# Side-chain edits in a minibinder against a thioredoxin family protein

An arginine stands out on the last helix of the target, a thioredoxin family protein from Bacillota, placing a positive charge beside a run of tyrosines and leucines. That helix, with a neighboring strand and loops, forms the site faced by a helical minibinder of 74 residues. All structures and outcomes here are computed predictions, not measurements.

Target sequence: MNLNGFLGAVVFMELYANAENLERVIIENEMVLVFFGNNSCGVCRDIKPKVKALLQKYPRIQGVFIDADSSIELSAVYNIFSLPAILVFTEGKEAVREARHISLRELEQKLDRYYYLLFEP

Starting binder sequence: MTRREKLEKKMGVLLQYLKEYAKTDPRARELKEELIALAREFIDAEEVDEELFRRGAALSEEISAFVAEKAAQQ

Backbone model:
Amino acid sequence: MNLNGFLGAVVFMELYANAENLERVIIENEMVLVFFGNNSCGVCRDIKPKVKALLQKYPRIQGVFIDADSSIELSAVYNIFSLPAILVFTEGKEAVREARHISLRELEQKLDRYYYLLFEP
Amino acid sequence: MTRREKLEKKMGVLLQYLKEYAKTDPRARELKEELIALAREFIDAEEVDEELFRRGAALSEEISAFVAEKAAQQ
Repeated sequence: MNLNGFLGAVVFMELYANAENLERVIIENEMVLVFFGNNSCGVCRDIKPKVKALLQKYPRIQGVFIDADSSIELSAVYNIFSLPAILVFTEGKEAVREARHISLRELEQKLDRYYYLLFEP
Repeated sequence: MTRREKLEKKMGVLLQYLKEYAKTDPRARELKEELIALAREFIDAEEVDEELFRRGAALSEEISAFVAEKAAQQ
């Protein structure tokens, strides 16, 4: 039941939907973090739970996980050329793009600044 | 707080007012989009040079005046 597979803002949403479904999530939420990865990537397996833990600090960020192997169309649409990749959208527009060598510290700093701007001034 | 941090905090406060006014006022919607775009420049910059800071301060003053005008119309 892919149409109702979206999860709340506190939990990564496992999304195997087409580009239109992801675009809708991005537009309908003030702040979205999209994680592109797959289960065969060791770095992806290591960093995914750390990103999930990080998002617990930001209850108004909607997290989305995209399996890049199952969603080649989505990787092409968002210009994802290496894994893992993280995109953050604010007000429907891309604000952060990190790939390959993702620093969780730098990601957290950017999340803090955008989150404060949008929700907690 | 540095002057950059003070301006960024002011931008966040102004954004909350603009979100409310943007529901019914097209000018508020335009200002909201401009403020978010400029805030992204601030967040992405390793350092905020004098010109970027001046642009941020000018937009913040414009928005402050808009908010004050809207508040006076009650």

Each trial edits the best design so far and is compared with it, beginning with the starting binder. Edits always refer to binder residues.

Trial 1. I36V shortens an isoleucine on binder helix 2 that rests against the target's E91. Predicted binding is weaker, and the edit is dropped. The variant cannot be placed reliably on the target, so its contacts are unknown. Valine keeps isoleucine's branched shape but has one carbon fewer, which suggests that reach matters here.

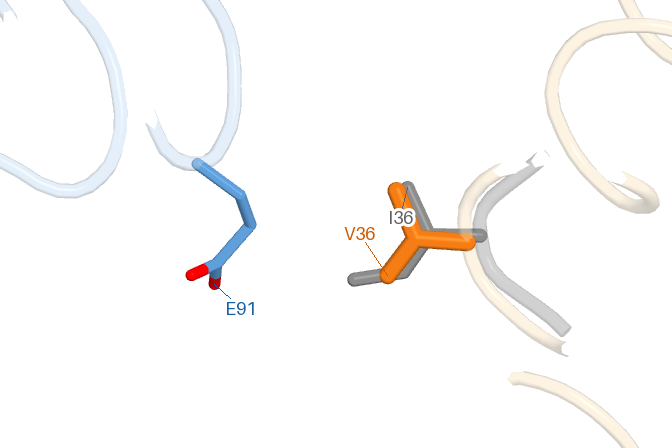
I36V is shown beside target E91, with the old side chain in gray, the new one in orange and the target in blue. Only one of the repeated predictions is pictured each time, with dashes for its possible hydrogen bonds; the discussion ignores those that don't recur across predictions.

Trial 2. K9E reverses the charge of a helix 1 lysine that only grazes the target's Y116 and P121. The variant ranks worse and has no dependable bound structure. Such faint contacts do not explain the result, though a glutamate might be repelled by the target's acidic C-terminal end.

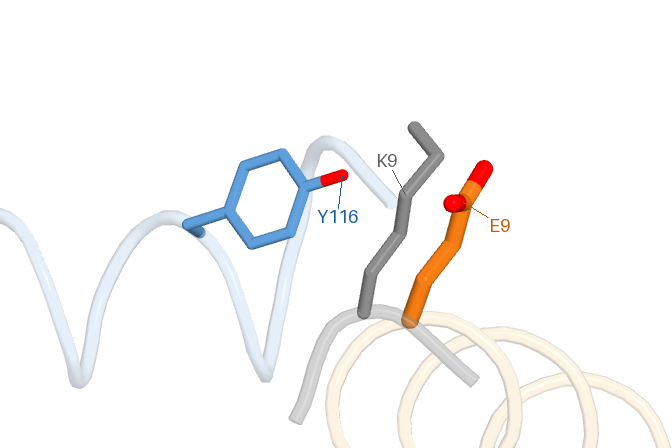
K9E is shown with target Y116.

Trial 3. E8R/F42D changes two residues near the target's R113: E8 on helix 1 forms a salt bridge with it, and F42 on helix 2 brushes it. The pair is computed to be unfavorable, leaving the binding arrangement uncertain. An arginine at position 8 would turn attraction into repulsion, a plausible cause, but its effect cannot be separated from that of the new aspartate.

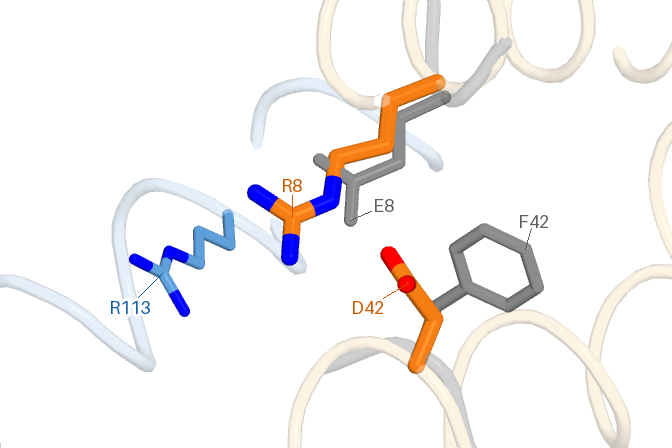
E8R/F42D is shown with target R113.

Trial 4. R40L replaces a helix 2 arginine that hydrogen bonds to the target's T90, including its backbone, and lies against target K93 and Y114. Computed binding goes down, and no trustworthy complex emerges. Leucine offers a nonpolar surface, but its side chain is shorter and cannot donate hydrogen bonds, so it probably loses the link to T90.

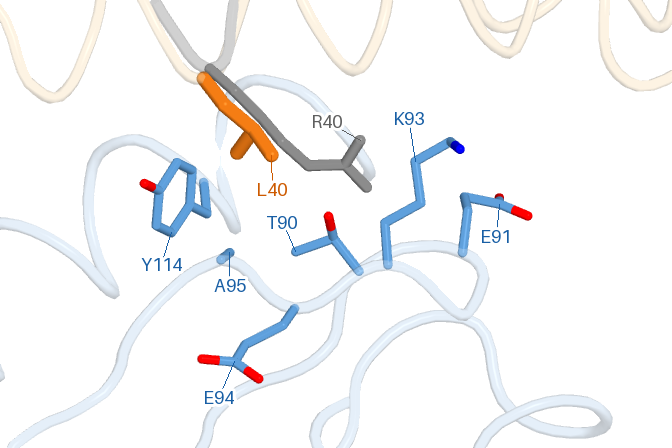
R40L is shown among target T90, E91, K93, E94, A95 and Y114.

Trial 5. L15I/Q16W alters neighbors on helix 1. L15 sits against the target's L117 and L118, while Q16 hydrogen bonds to the backbone of target L118 and touches P121. Together the edits are expected to hurt, and the new contacts are unresolved. Tryptophan may be too bulky to stand in for the glutamine amide, or isoleucine may fit the leucines less well; this trial cannot tell which.

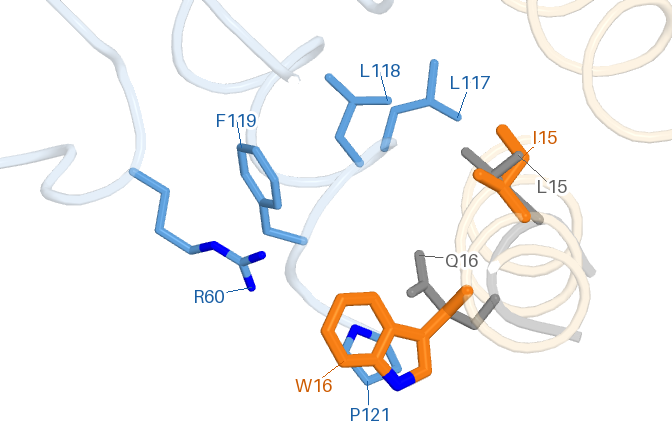
L15I/Q16W is shown with target R60, L117, L118, F119 and P121.

Trial 6. K19E puts an acid in place of a helix 1 lysine that forms a salt bridge with the target's E30 and a hydrogen bond to the backbone of its L118. Predicted binding weakens, with no settled position for the binder. Glutamate would face a like charge and has no hydrogen to offer a backbone carbonyl, so both interactions are probably lost.

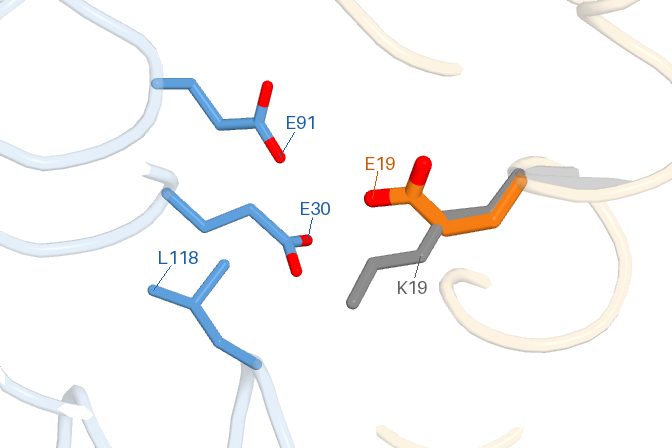
K19E is overlaid on the earlier design's pose, near target E30, E91 and L118.

Trial 7. R40E reverses the charge of the arginine that meets the target's T90, K93 and Y114. This design ranks worse, and its placement is too uncertain to interpret. Glutamate might seem a partner for K93, but like leucine it lacks arginine's length and hydrogen bond donors. The target's nearby E91 and E94 could also repel it.

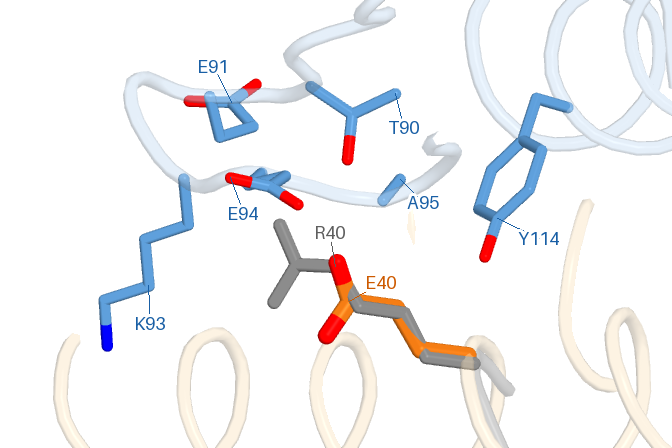
R40E is overlaid on the earlier design's pose, among target T90, E91, K93, E94, A95 and Y114.

Trial 8. A58E adds a charge on helix 3, where the alanine has no lasting contact with the target. Computed binding is essentially unchanged, and the edit is not kept. The glutamate finds no steady partner either, presumably because helices 1 and 2 form the binding face.

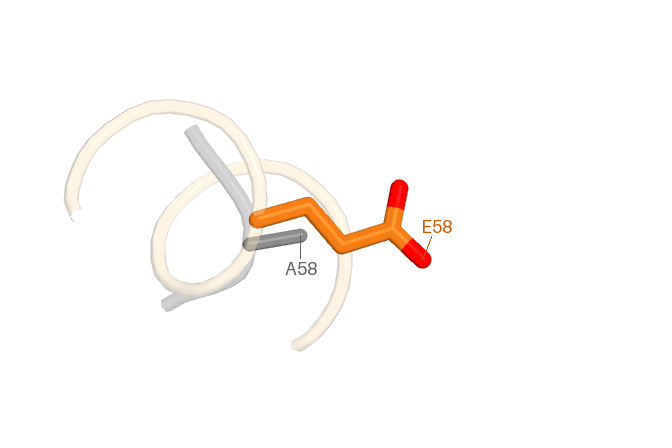
A58E is shown with no target residue close enough to draw.

Trial 9. I43R replaces a helix 2 isoleucine that leans on the target's R113 and Y114 and hydrogen bonds to R113 through its own backbone. The edit is computed to be unfavorable and yields no reliable picture of the interface. A likely reason is that it trades compact nonpolar packing for a positive charge beside the target's arginine.

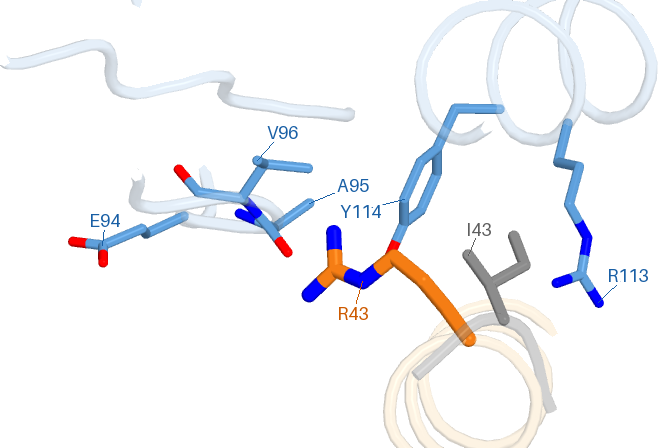
I43R is overlaid on the earlier design's pose, with target E94, A95, V96, R113 and Y114.

Trial 10. R40P puts proline within helix 2, removing the side chain that reaches the target's T90, K93 and Y114. Predicted binding is weaker, and the bound geometry is unclear. Proline cannot supply arginine's hydrogen bonds, and because it lacks a backbone amide hydrogen, it may also distort the helix.

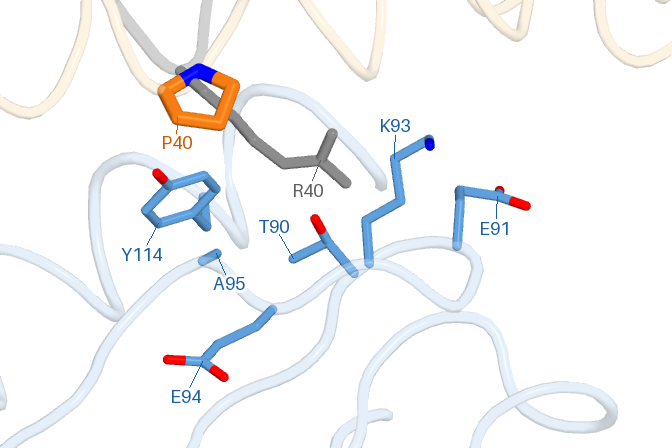
R40P is shown near target T90, E91, K93, E94, A95 and Y114.

Trial 11. R40W sets a large aromatic ring where the same arginine bonds to target T90 and lies along K93 and Y114. The edit is expected to hurt, so the starting binder remains the best design so far. No convincing complex is available to inspect. Leucine, glutamate, proline and tryptophan all rank below arginine, suggesting that this position needs a long, flexible stem with a tip that donates hydrogen bonds.

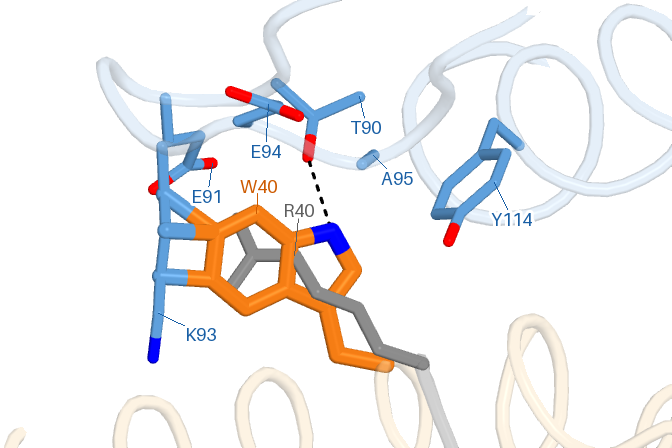
R40W is shown with target T90, E91, K93, E94, A95 and Y114.

Trial 12. G12A adds a methyl group on helix 1, where glycine makes only glancing contact with the target's L117 and P121. Predicted binding is stronger, and G12A is carried forward. The alanine nestles against target Y116, L117 and P121. It probably fills a small gap, and alanine's greater preference for helices may also steady this part of the binder.

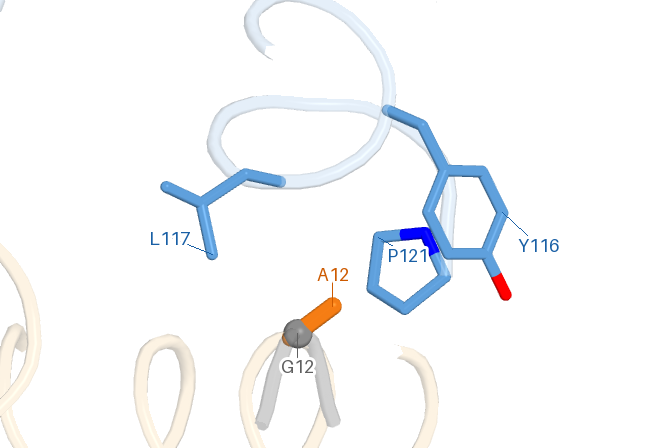
G12A is shown with target Y116, L117 and P121.

Trial 13. I36M, made on the design carrying G12A, gives a longer, unbranched side chain to the helix 2 position that touches the target's E91. Computed binding goes up by a large margin, and the edit is kept. Methionine still meets E91 and also reaches target L117 and L118, although the binder's A39 loses its contact with L117. Since the shorter valine ranks worse, the likely lesson is that position 36 benefits from enough length to reach the leucine pair.

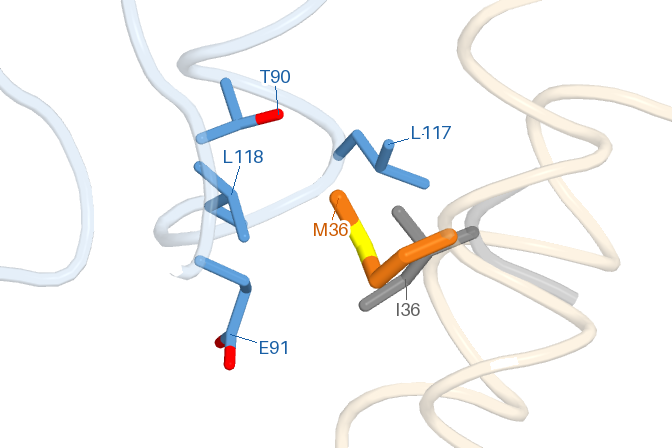
I36M is shown with target T90, E91, L117 and L118.

Trial 14. R4E/F42W is added to G12A/I36M. R4 on helix 1 holds a like charge near the target's R113, which F42 on helix 2 touches lightly. The variant ranks better and becomes the best design so far. E4 has no persistent target contact and W42 still only skims R113, while the binder's I43 gains packing against target K110. Relief of charge repulsion is a reasonable explanation, but the larger ring could also shift helix 2, and neither edit is tested alone.

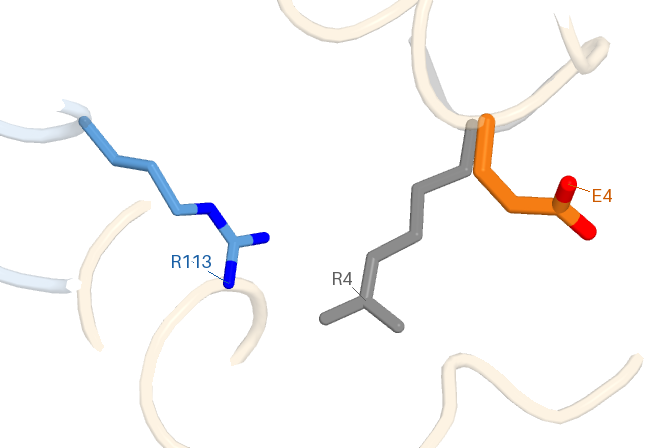
R4E is shown with target R113.

Trial 15. K9Q/L15I edits helix 1, where K9 now just grazes the target's Y116 and L15 rests on its L117 and L118. Predicted binding stays about the same, and neither edit is adopted. Q9 lies more fully against Y116, whereas I15 keeps L117 but loses L118. A gain may offset a loss, or both changes may matter little. Isoleucine is tolerated in this setting, which casts some suspicion on Q16W in trial 5, although the surrounding design differs.

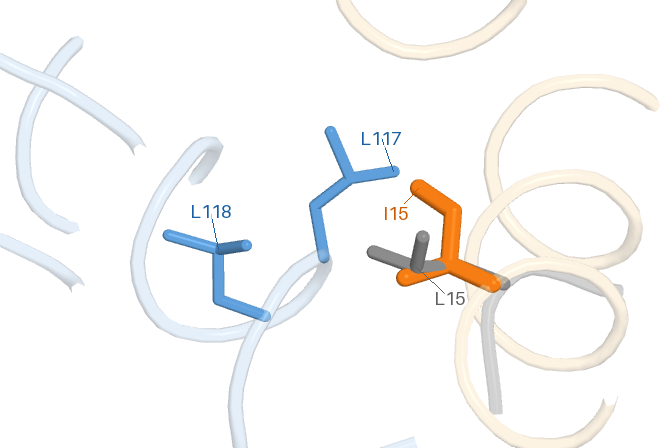
L15I is shown with target L117 and L118.

Trial 16. Q16F/D44K changes both contact helices. In the best design so far, Q16 hydrogen bonds to the backbone of the target's L117 and L118 and touches its P121, while D44 forms a salt bridge with target K110. Predicted binding is far weaker, and the pair is discarded. With no credible bound structure, the reasons are inferred: phenylalanine cannot make the amide's hydrogen bonds, and lysine would face another lysine. Either edit, or both, could be responsible.

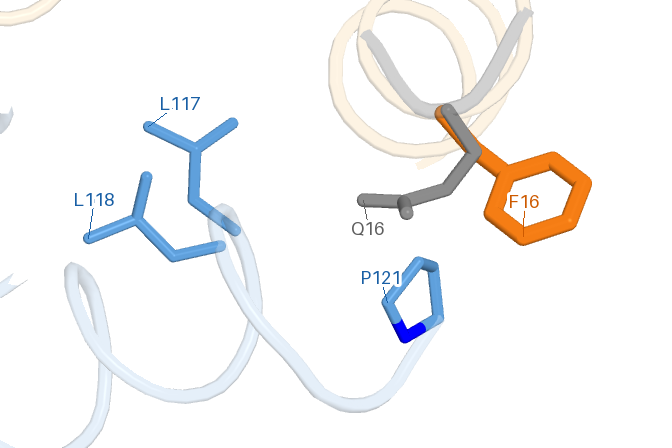
Q16F is overlaid on the earlier design's pose, beside target L117, L118 and P121.

The best design overall comes from trial 14 and carries R4E/G12A/I36M/F42W. It ranks far better than the start, and its interface is predicted with confidence.

Final binder sequence: MTREEKLEKKMAVLLQYLKEYAKTDPRARELKEELMALAREWIDAEEVDEELFRRGAALSEEISAFVAEKAAQQ

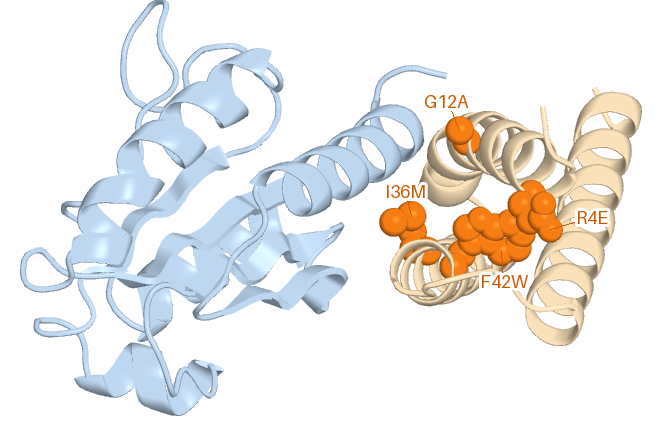
The whole final complex is shown with the target in pale blue, the binder in pale orange and the side chains that differ from the start as orange spheres.

For this target, the predictions favor a nonpolar center built around its L117 and L118. The binder covers that patch with alanine at position 12, leucine at 15 and a long, flexible methionine at 36, the edit with the largest computed gain. The binder's I43 adds nonpolar packing against target K110, R113 and Y114.

Around that center, the predictions favor hydrogen bond donors and matched charges. Binder R40 reaches target T90 and outranks every replacement tried, while binder Q16 and K19 engage the backbone at the end of the target's helix. Acidic binder residues E8 and D44 pair with target R113 and K110, and basic binder residues K19 and K32 pair with target E30 and E91. The evidence for positions 8, 15, 16 and 44 comes from modelled contacts and paired edits, and that for position 32 from contacts alone.

The predictions argue against shortening position 36, leaving glycine at 12, replacing arginine at 40, or putting glutamate at 9 or 19. They also suggest, less firmly, avoiding aromatic rings at 16 and keeping the binder's positive charges away from the target's K110 and R113.